# Fitting a nanobody to a U-box domain

How does a binder grip a surface that is both oily and charged? The site on this eukaryotic U-box domain-containing protein mixes tryptophan, isoleucine and proline with arginines, acidic side chains and stretches of loop backbone. Covering the nonpolar parts means displacing water from their polar neighbors, which then need new partners.

Target sequence: EVPDEYTCPITHELMTDPVLATDGHTYERTAIERWLQRRATSPKSGLALESTMLFPNHILRRIILEWKEMR

Starting binder, a 122-residue nanobody: QVQLVESGGGSAQPGGSLRLSCAVSGSIYRINTLGWFRQAPGKQRELVARIITKNGKTNYADSVKGRFTISRDNGWNTVYLQSNSLKPEDSAVYYCNVLAKLSEDEDIDPYWGQGTQVTVSS

Here is the predicted structure of the unmutated complex.
């Protein structure tokens, strides 16, 4: 039972390296990097992204690790 | 390779209903999501509804919650959108969308249908 908030919107699998995109959503780094190599659009909305920059989501990464510890 | 064919669009009166269907065919290893987007003239395309195949959970745009219902057949070959209590602002071209892998070694990519027009009279 993986919470939706901890899964990647592209793969729908638990994230290990969550990164924030400019659409305000967090994705698995490897999945969004491959996505952006082919298209500069949001996987969640289909709309063009303002930038292809990605930012590590350190808070979510820690939350996911803590959730894994409690299981 | 992958084909998505929408049907069920057309004209409706305010308060009416339409049922959209999308037939998904082709050689696909795994479908990750199925859903519907729409685009009205002069607006950007927006998500309407989506099903996640792994757990069956759905996501809806706020503007359609309680009025639209997404569903699918048992084999994930057809996705449906039951569109009730239609409003003029629901008028748009509706597109079927899947995120899928065509083979085990390929990336997850988006695939789109040609679109079906929904027009709700004012």
């Amino acid at each position: 039972e993986v919470p939706d908030e901890y899964t990647c919107p592209i793969t729908h699998e638990l994230m290990t390296d969550p990164v924030l995109a400019t659409d305000g959503h967090t994705y698995e780094r490897t999945a969004i990097e491959r996505w952006l190599q082919r298209r500069a659009t949001s996987p969640k909305s289909g709309l063009a992204l303002e930038s292809t920059m990605l930012f590590p989501n350190h808070i979510l990464r820690r939350i996911i690790l803590e959730w894994k510890e409690m299981r | 390779q992958v084909q998505l064919v929408e049907s069920g669009g057309g004209s409706a009166q305010p308060g009416g209903s339409l049922r959209l269907s999308c037939a998904v065919s082709g050689s696909i290893y795994r479908i990750n999501t199925l859903g519907w987007f729409r685009q009205a003239p002069g607006k950007q395309r927006e998500l309407v509804a989506r099903i996640i195949t792994k757990n069956g959970k759905t996501n809806y745009a706020d503007s359609v919650k309680g009025r639209f219902t997404i569903s699918r057949d048992n084999g994930w070959n057809t996705v449906y959108l039951q569109s009730n209590s239609l409003k003029p602002e629901d008028s748009a071209v509706y597109y079927c969308n899947v995120l899928a892998k065509l083979s085990e070694d390929e990336d997850i990519d988006p695939y789109w249908g040609q679109g079906t027009q929904v027009t709700v009279s004012s």

Residues are numbered sequentially along each chain, not by an antibody scheme. All structures and shifts in binding here come from computation, and none has been checked by measurement.

In the starting model, the binder's CDR3 loop meets the target's Ile10, Thr11, Arg34, Trp35, Arg38 and Arg39. CDR1 and CDR2 lie near the target's His12, CDR2 also reaches Asp4, and the framework rests against Ser45 and Leu47. Each variant is compared with the working design, the best one so far.

## Isoleucine in place of Leu99

What happens when this CDR3 leucine becomes its isomer?

Result: The variant is predicted to bind worse. Leu99 rests against the target's Trp35, whereas the isoleucine variant cannot be placed reliably on the target. Branching next to the backbone may fit poorly here. Leucine stays.

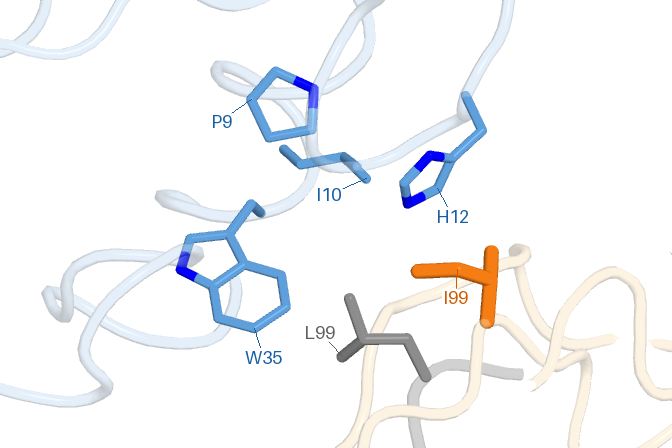
Isoleucine in place of Leu99 near the target's Pro9, Ile10, His12 and Trp35, with the old side chain gray, the new one orange and target residues blue. Here and below, any dashes link polar atoms that lie close in one sampled model; the text counts only contacts that most of the models share.

## Valine in place of Ile108

How does a smaller side chain fare further along CDR3?

Result: The change is predicted to be tolerated, without a gain. Valine keeps isoleucine's contact with the target's Ile10 but loses Thr11, and the binder's Asp107 lets go of Arg38. Perhaps in compensation, the binder's Leu47 and Arg50 form hydrogen bonds to the backbone of the target's Ser45 and Pro43, respectively. Ile108 is retained.

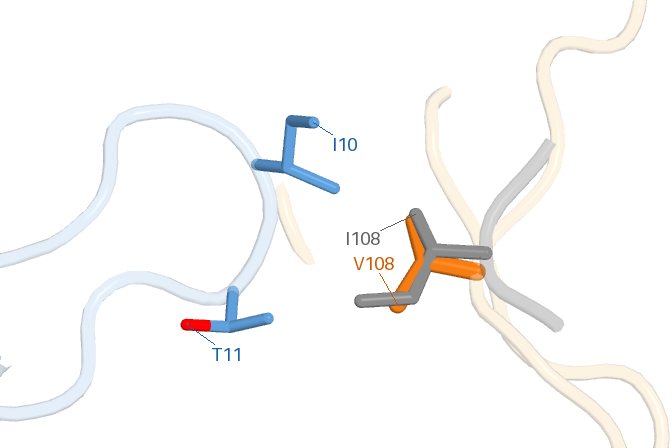
Valine in place of Ile108, beside the target's Ile10 and Thr11.

## Leucine in place of Pro110

What if an open chain replaces this CDR3 proline ring?

Result: Predicted affinity increases. Proline lies against the target's Trp35 and Arg39, while leucine lies against Trp35 and Pro43, plausibly a better nonpolar match. The binder's Asn32 and Ile108 lose touch with the target's Thr11, but Leu110 still joins the working design.

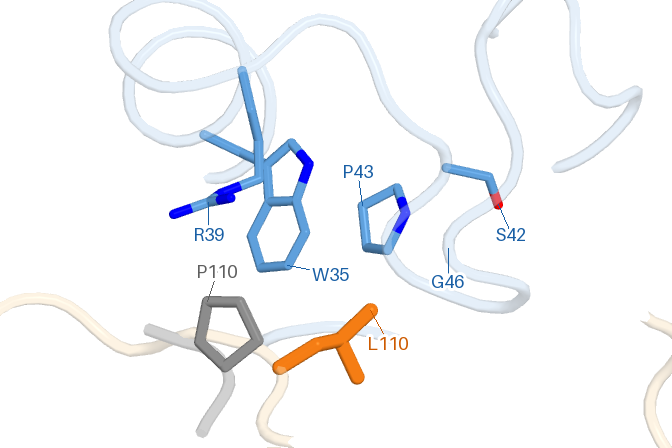
Leucine in place of Pro110, with the target's Trp35, Arg39 and Pro43.

## Serine in place of Asp107

What does a small, neutral residue do at this CDR3 position?

Result: The change is predicted to be severely damaging. Asp107 nestles against the target's helical Arg34 and Arg38, forming salt bridges with them. Serine lacks the charge to do that, and no dependable binding pose emerges. Aspartate stays.

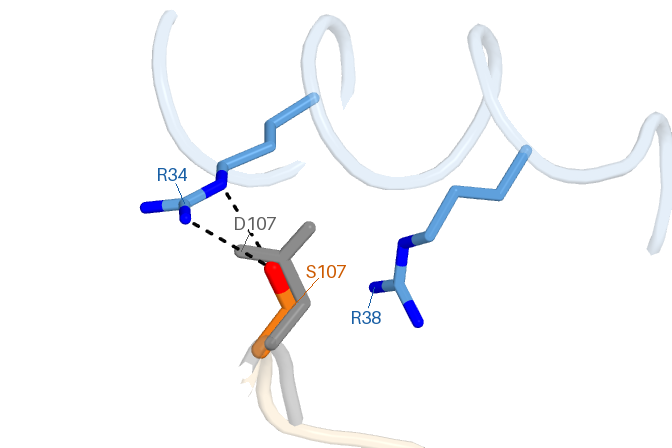
Serine in place of Asp107, by the target's Arg34 and Arg38.

## Arginine in place of Asp107

And with the charge reversed?

Result: This variant scores far below the working design and is dropped. Its pose is uncertain, but a positive side chain where aspartate pairs with the target's Arg34 and Arg38 would likely turn attraction into repulsion.

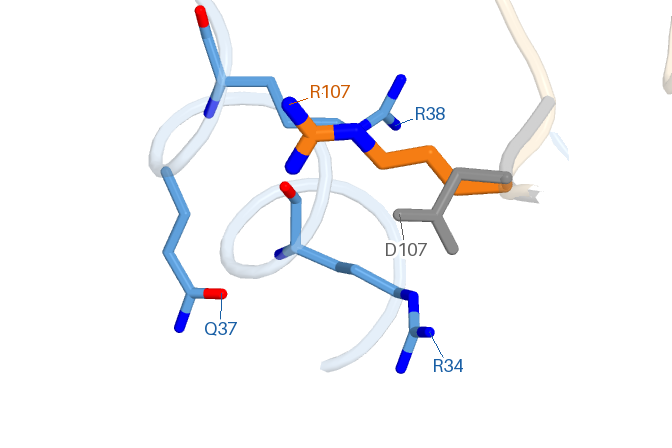
Arginine in place of Asp107, laid onto the earlier pose near the target's Arg34, Gln37 and Arg38.

## Phenylalanine in place of Leu99

How does an aromatic ring do at position 99?

Result: The variant is predicted to bind much worse. Leu99 now contacts both Ile10 and Trp35 on the target, and with phenylalanine the model finds no convincing arrangement. The rigid ring may be too bulky for that space, and it is not kept.

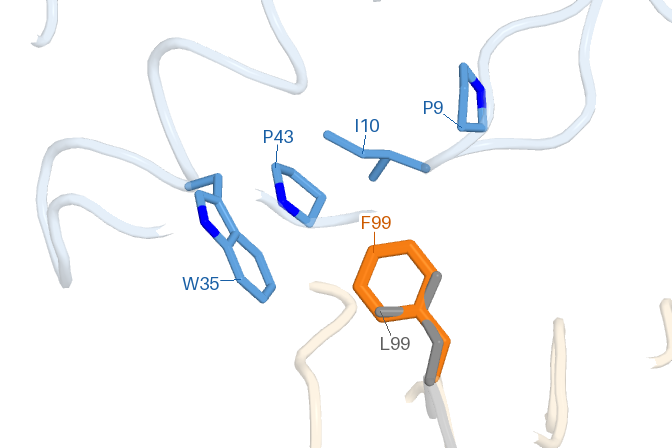
Phenylalanine in place of Leu99, among the target's Pro9, Ile10, Trp35 and Pro43.

## Glutamine in place of Leu99

What about a polar side chain at the same spot?

Result: The change is computed to be favorable. Glutamine trades leucine's packing on the target's Ile10 and Trp35 for hydrogen bonds to His12 and the backbone of Pro9. The binder's Arg45 also gains a hydrogen bond to the backbone of the target's Ser45. A slim side chain with an amide tip seems to reach polar partners that leucine cannot use. Gln99 is carried forward.

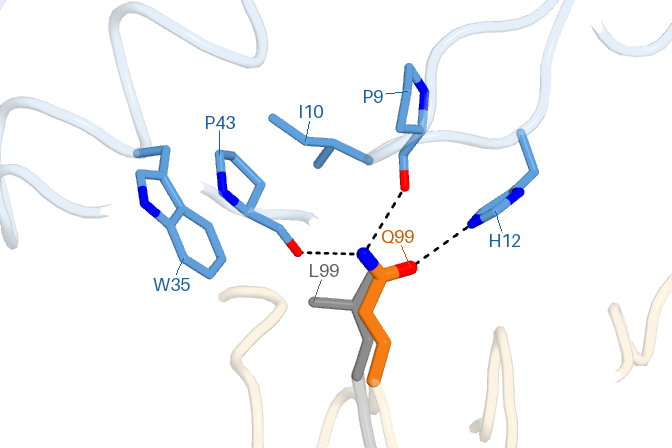
Glutamine in place of Leu99, with the target's Pro9, Ile10, His12 and Trp35.

## Tyrosine in place of Gln99

How does a different hydrogen-bonding group compare?

Result: Predicted affinity decreases sharply. Glutamine's bonds to the target's Pro9 and His12 give way to a complex that cannot be modelled with confidence. As with phenylalanine, the ring is the likely obstacle, hydroxyl or not. Gln99 remains.

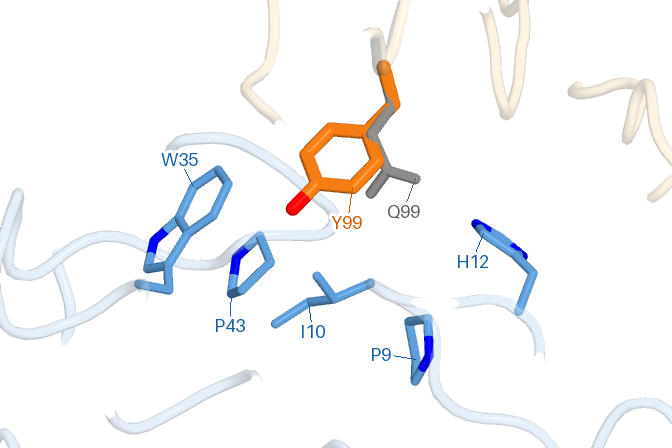
Tyrosine in place of Gln99, laid onto the earlier pose near the target's Pro9, His12 and Trp35.

## Histidine in place of Leu110

What does a polar ring do at position 110?

Result: It is computed to be strongly unfavorable. Leucine covers the target's Trp35 and Pro43, whereas histidine leaves the binder without a clear placement. A flat, polar ring may be a poor match for those nonpolar faces. Leucine is kept.

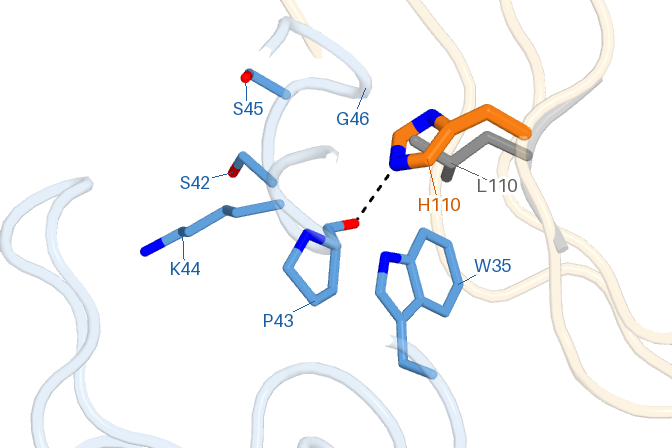
Histidine in place of Leu110, near the target's Trp35 and Ser42 through Gly46.

## Threonine in place of Asp109

What follows from neutralizing this CDR3 aspartate?

Result: The variant is predicted to bind far worse. Asp109 forms a salt bridge with the target's Arg39, while threonine only grazes Trp35. The lost charge pairing probably explains the drop, and aspartate stays.

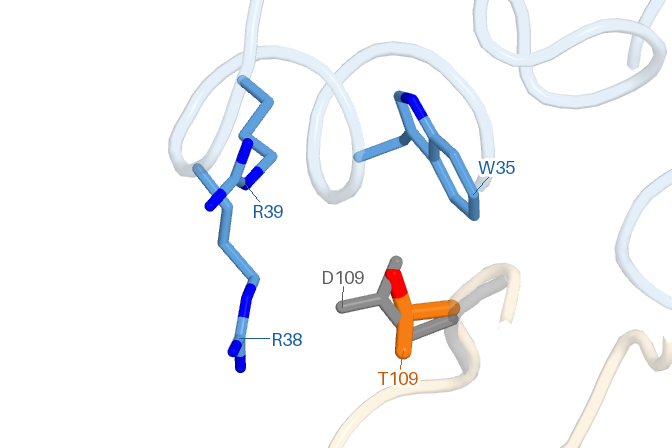
Threonine in place of Asp109, with the target's Trp35, Arg38 and Arg39.

## Tyrosine in place of Asp107

How does an aromatic side chain fare at position 107?

Result: It scores well below the working design, by a large margin. Tyrosine can in principle stack against arginine, but it cannot reproduce aspartate's salt bridges to the target's Arg34 and Arg38, and no trustworthy pose is found. The change is discarded.

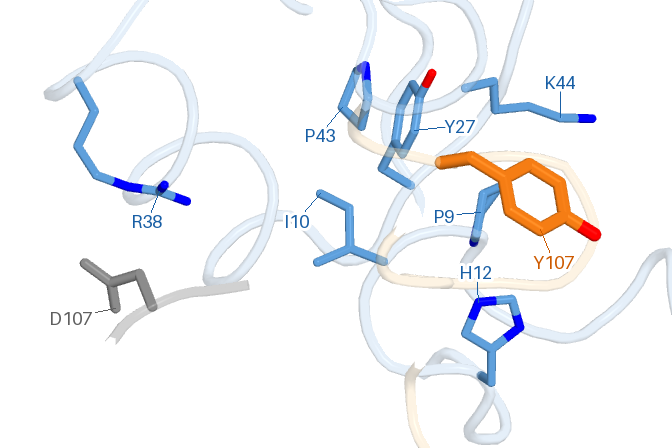
Tyrosine in place of Asp107, laid onto the earlier pose, with target residues including Ile10, Tyr27 and Arg38.

## Tryptophan in place of Ile108

What does added bulk do at position 108?

Result: Predicted affinity decreases. Tryptophan preserves this position's backbone hydrogen bond to the target's Arg38 and adds packing on Ile10 and Thr11. However, the binder's Arg45 loses its bond to the target's Ser45 backbone, so the larger ring may buy local contact at a cost elsewhere. Ile108 stays.

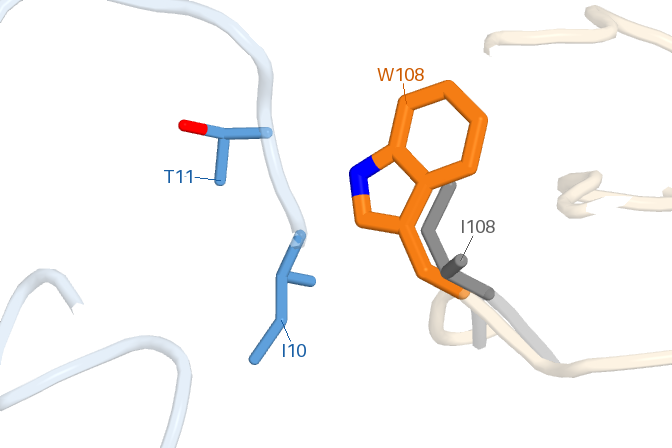
Tryptophan in place of Ile108, beside the target's Ile10 and Thr11.

## Phenylalanine in place of Leu110

How does a nonpolar ring compare with leucine here?

Result: The change is predicted to be highly damaging and is set aside. Leucine's fit against the target's Trp35 and Pro43 is replaced by an unresolved pose. Together with histidine, this suggests that shape matters as well as hydrophobicity.

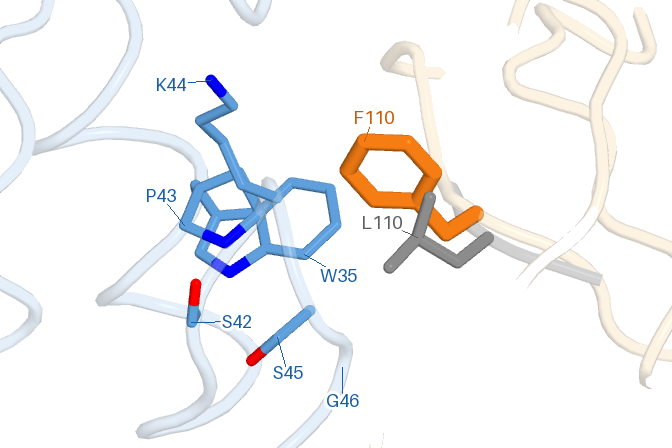
Phenylalanine in place of Leu110, near the target's Trp35, Pro43 and Lys44.

## Proline in place of Leu110

What happens if the original residue returns?

Result: The variant scores far below the working design. No reliable pose survives the removal of leucine from the target's Trp35 and Pro43. Proline did support a pose in the starting design, so its effect may depend on position 99, now glutamine. Leu110 remains.

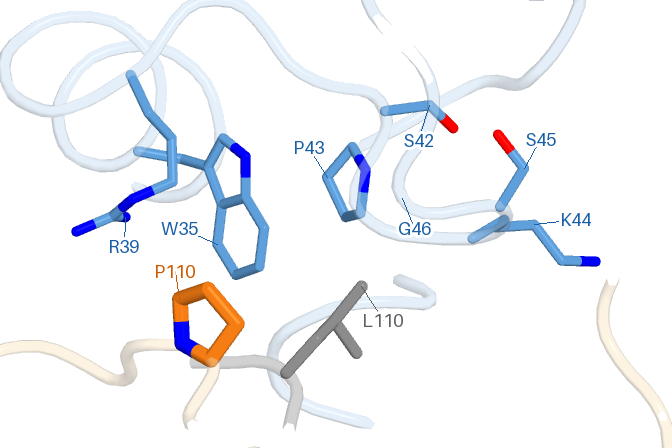
Proline in place of Leu110, with the target's Trp35, Arg39 and Pro43.

## Threonine in place of Asn55

What does swapping small polar residues do in CDR2?

Result: Predicted affinity is essentially unchanged. Asparagine and threonine each just brush the target's Asp4, so there is probably little to gain or lose. The working design keeps Asn55.

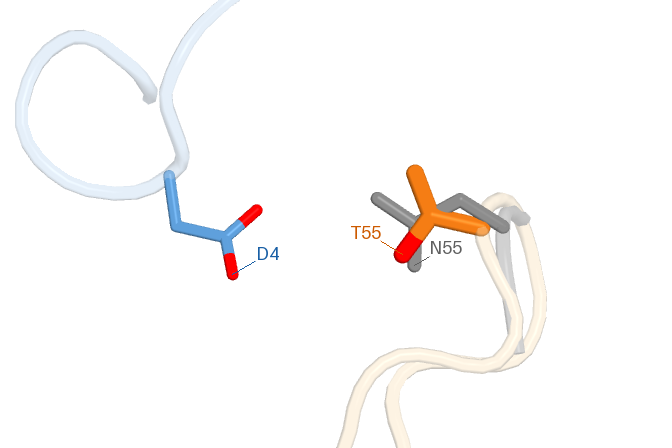
Threonine in place of Asn55, near the target's Asp4.

## Tryptophan in place of Asp107

How does the largest side chain do at position 107?

Result: The variant is predicted to bind much worse, and its placement is uncertain. Like serine, arginine and tyrosine, tryptophan offers no negative charge to the target's Arg34 and Arg38, the likeliest shared cause. Asp107 is retained.

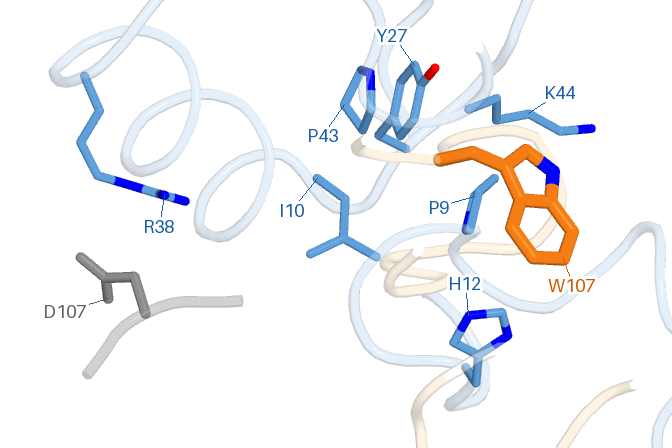
Tryptophan in place of Asp107, laid onto the earlier pose, with target residues including Ile10, His12 and Arg38.

## Lysine in place of Asp109

What does a positive charge do at position 109?

Result: It is computed to be very unfavorable. Aspartate's salt bridge to the target's Arg39 is no longer possible, and the model settles on no credible pose. Repulsion may contribute, though threonine suggests that losing the acid is costly enough. Aspartate stays.

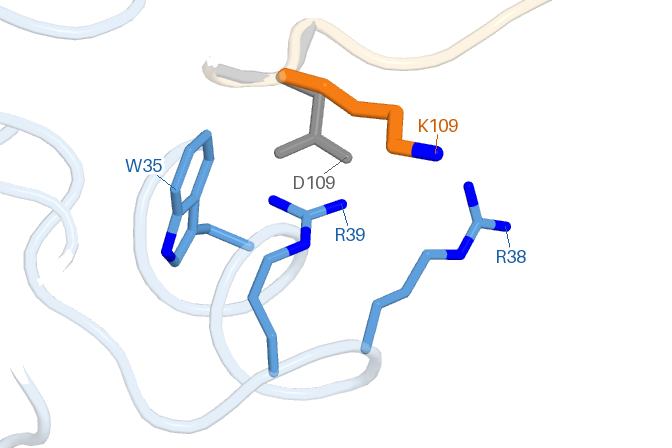
Lysine in place of Asp109, by the target's Trp35, Arg38 and Arg39.

## Asparagine in place of Lys57

How does a shorter, neutral side chain fare at this CDR2 position?

Result: The change is predicted to be advantageous. Lysine forms salt bridges with the target's Glu1 and Asp4. Asparagine gives these up, but still rests against Asp4 and hydrogen-bonds to it. The contacts alone do not explain the gain, though a shorter side chain may cost less to hold still. Asn57 enters the working design.

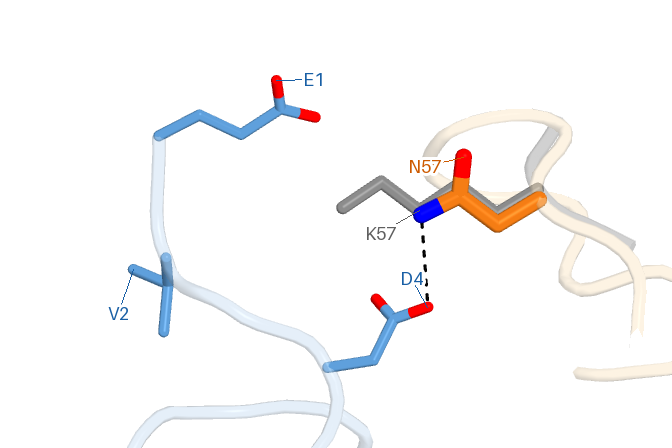
Asparagine in place of Lys57, with the target's Glu1, Val2 and Asp4.

## Serine in place of Thr53

What does removing a methyl group do here in CDR2?

Result: The variant scores about level with the working design. Neither residue makes lasting contact with the target, which fits the lack of effect. Thr53 is kept.

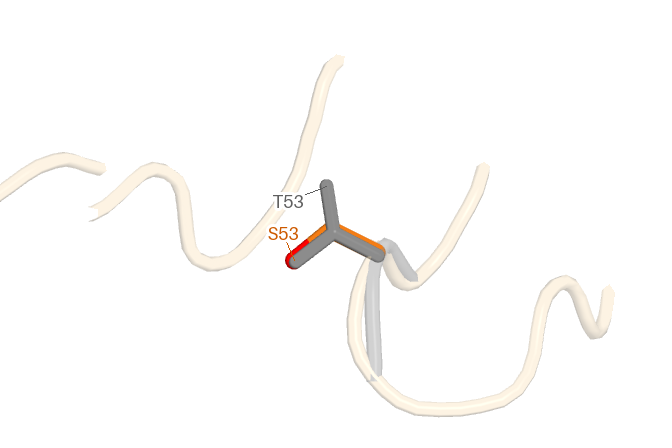
Serine in place of Thr53, with no target residue close enough to draw.

## What this target wants from a binder

The best design carries leucine in place of Pro110, glutamine in place of Leu99 and asparagine in place of Lys57. It is predicted to bind far better than the starting nanobody, though its modelled interface is only moderately confident.

Final sequence: QVQLVESGGGSAQPGGSLRLSCAVSGSIYRINTLGWFRQAPGKQRELVARIITKNGNTNYADSVKGRFTISRDNGWNTVYLQSNSLKPEDSAVYYCNVQAKLSEDEDIDLYWGQGTQVTVSS

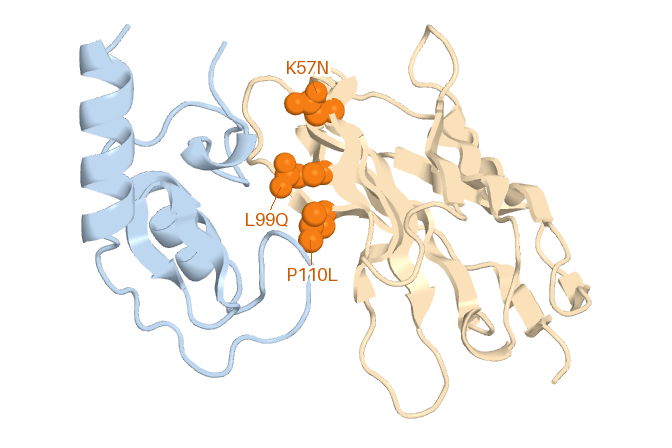
The final complex, with the target pale blue, the binder pale orange and the side chains that differ from the start as orange spheres.

The predictions favor an interface carried by CDR3. They prefer aspartate at binder position 107, facing the target's Arg34 and Arg38, and at 109, which pairs with Arg38 and Arg39 in the final model. Leucine suits 110, against the target's Trp35 and Pro43, and glutamine suits 99, bonding to His12 and the Pro9 backbone. At 108, a modest aliphatic residue beside the target's Ile10 is enough.

In CDR2, the predictions favor asparagine at 57 as a partner for the target's Asp4, and are indifferent to the conservative changes at 53 and 55. They argue against removing or reversing the charge at 107 or 109, aromatic rings at 99, 108 or 110, isoleucine at 99, and a return to proline at 110.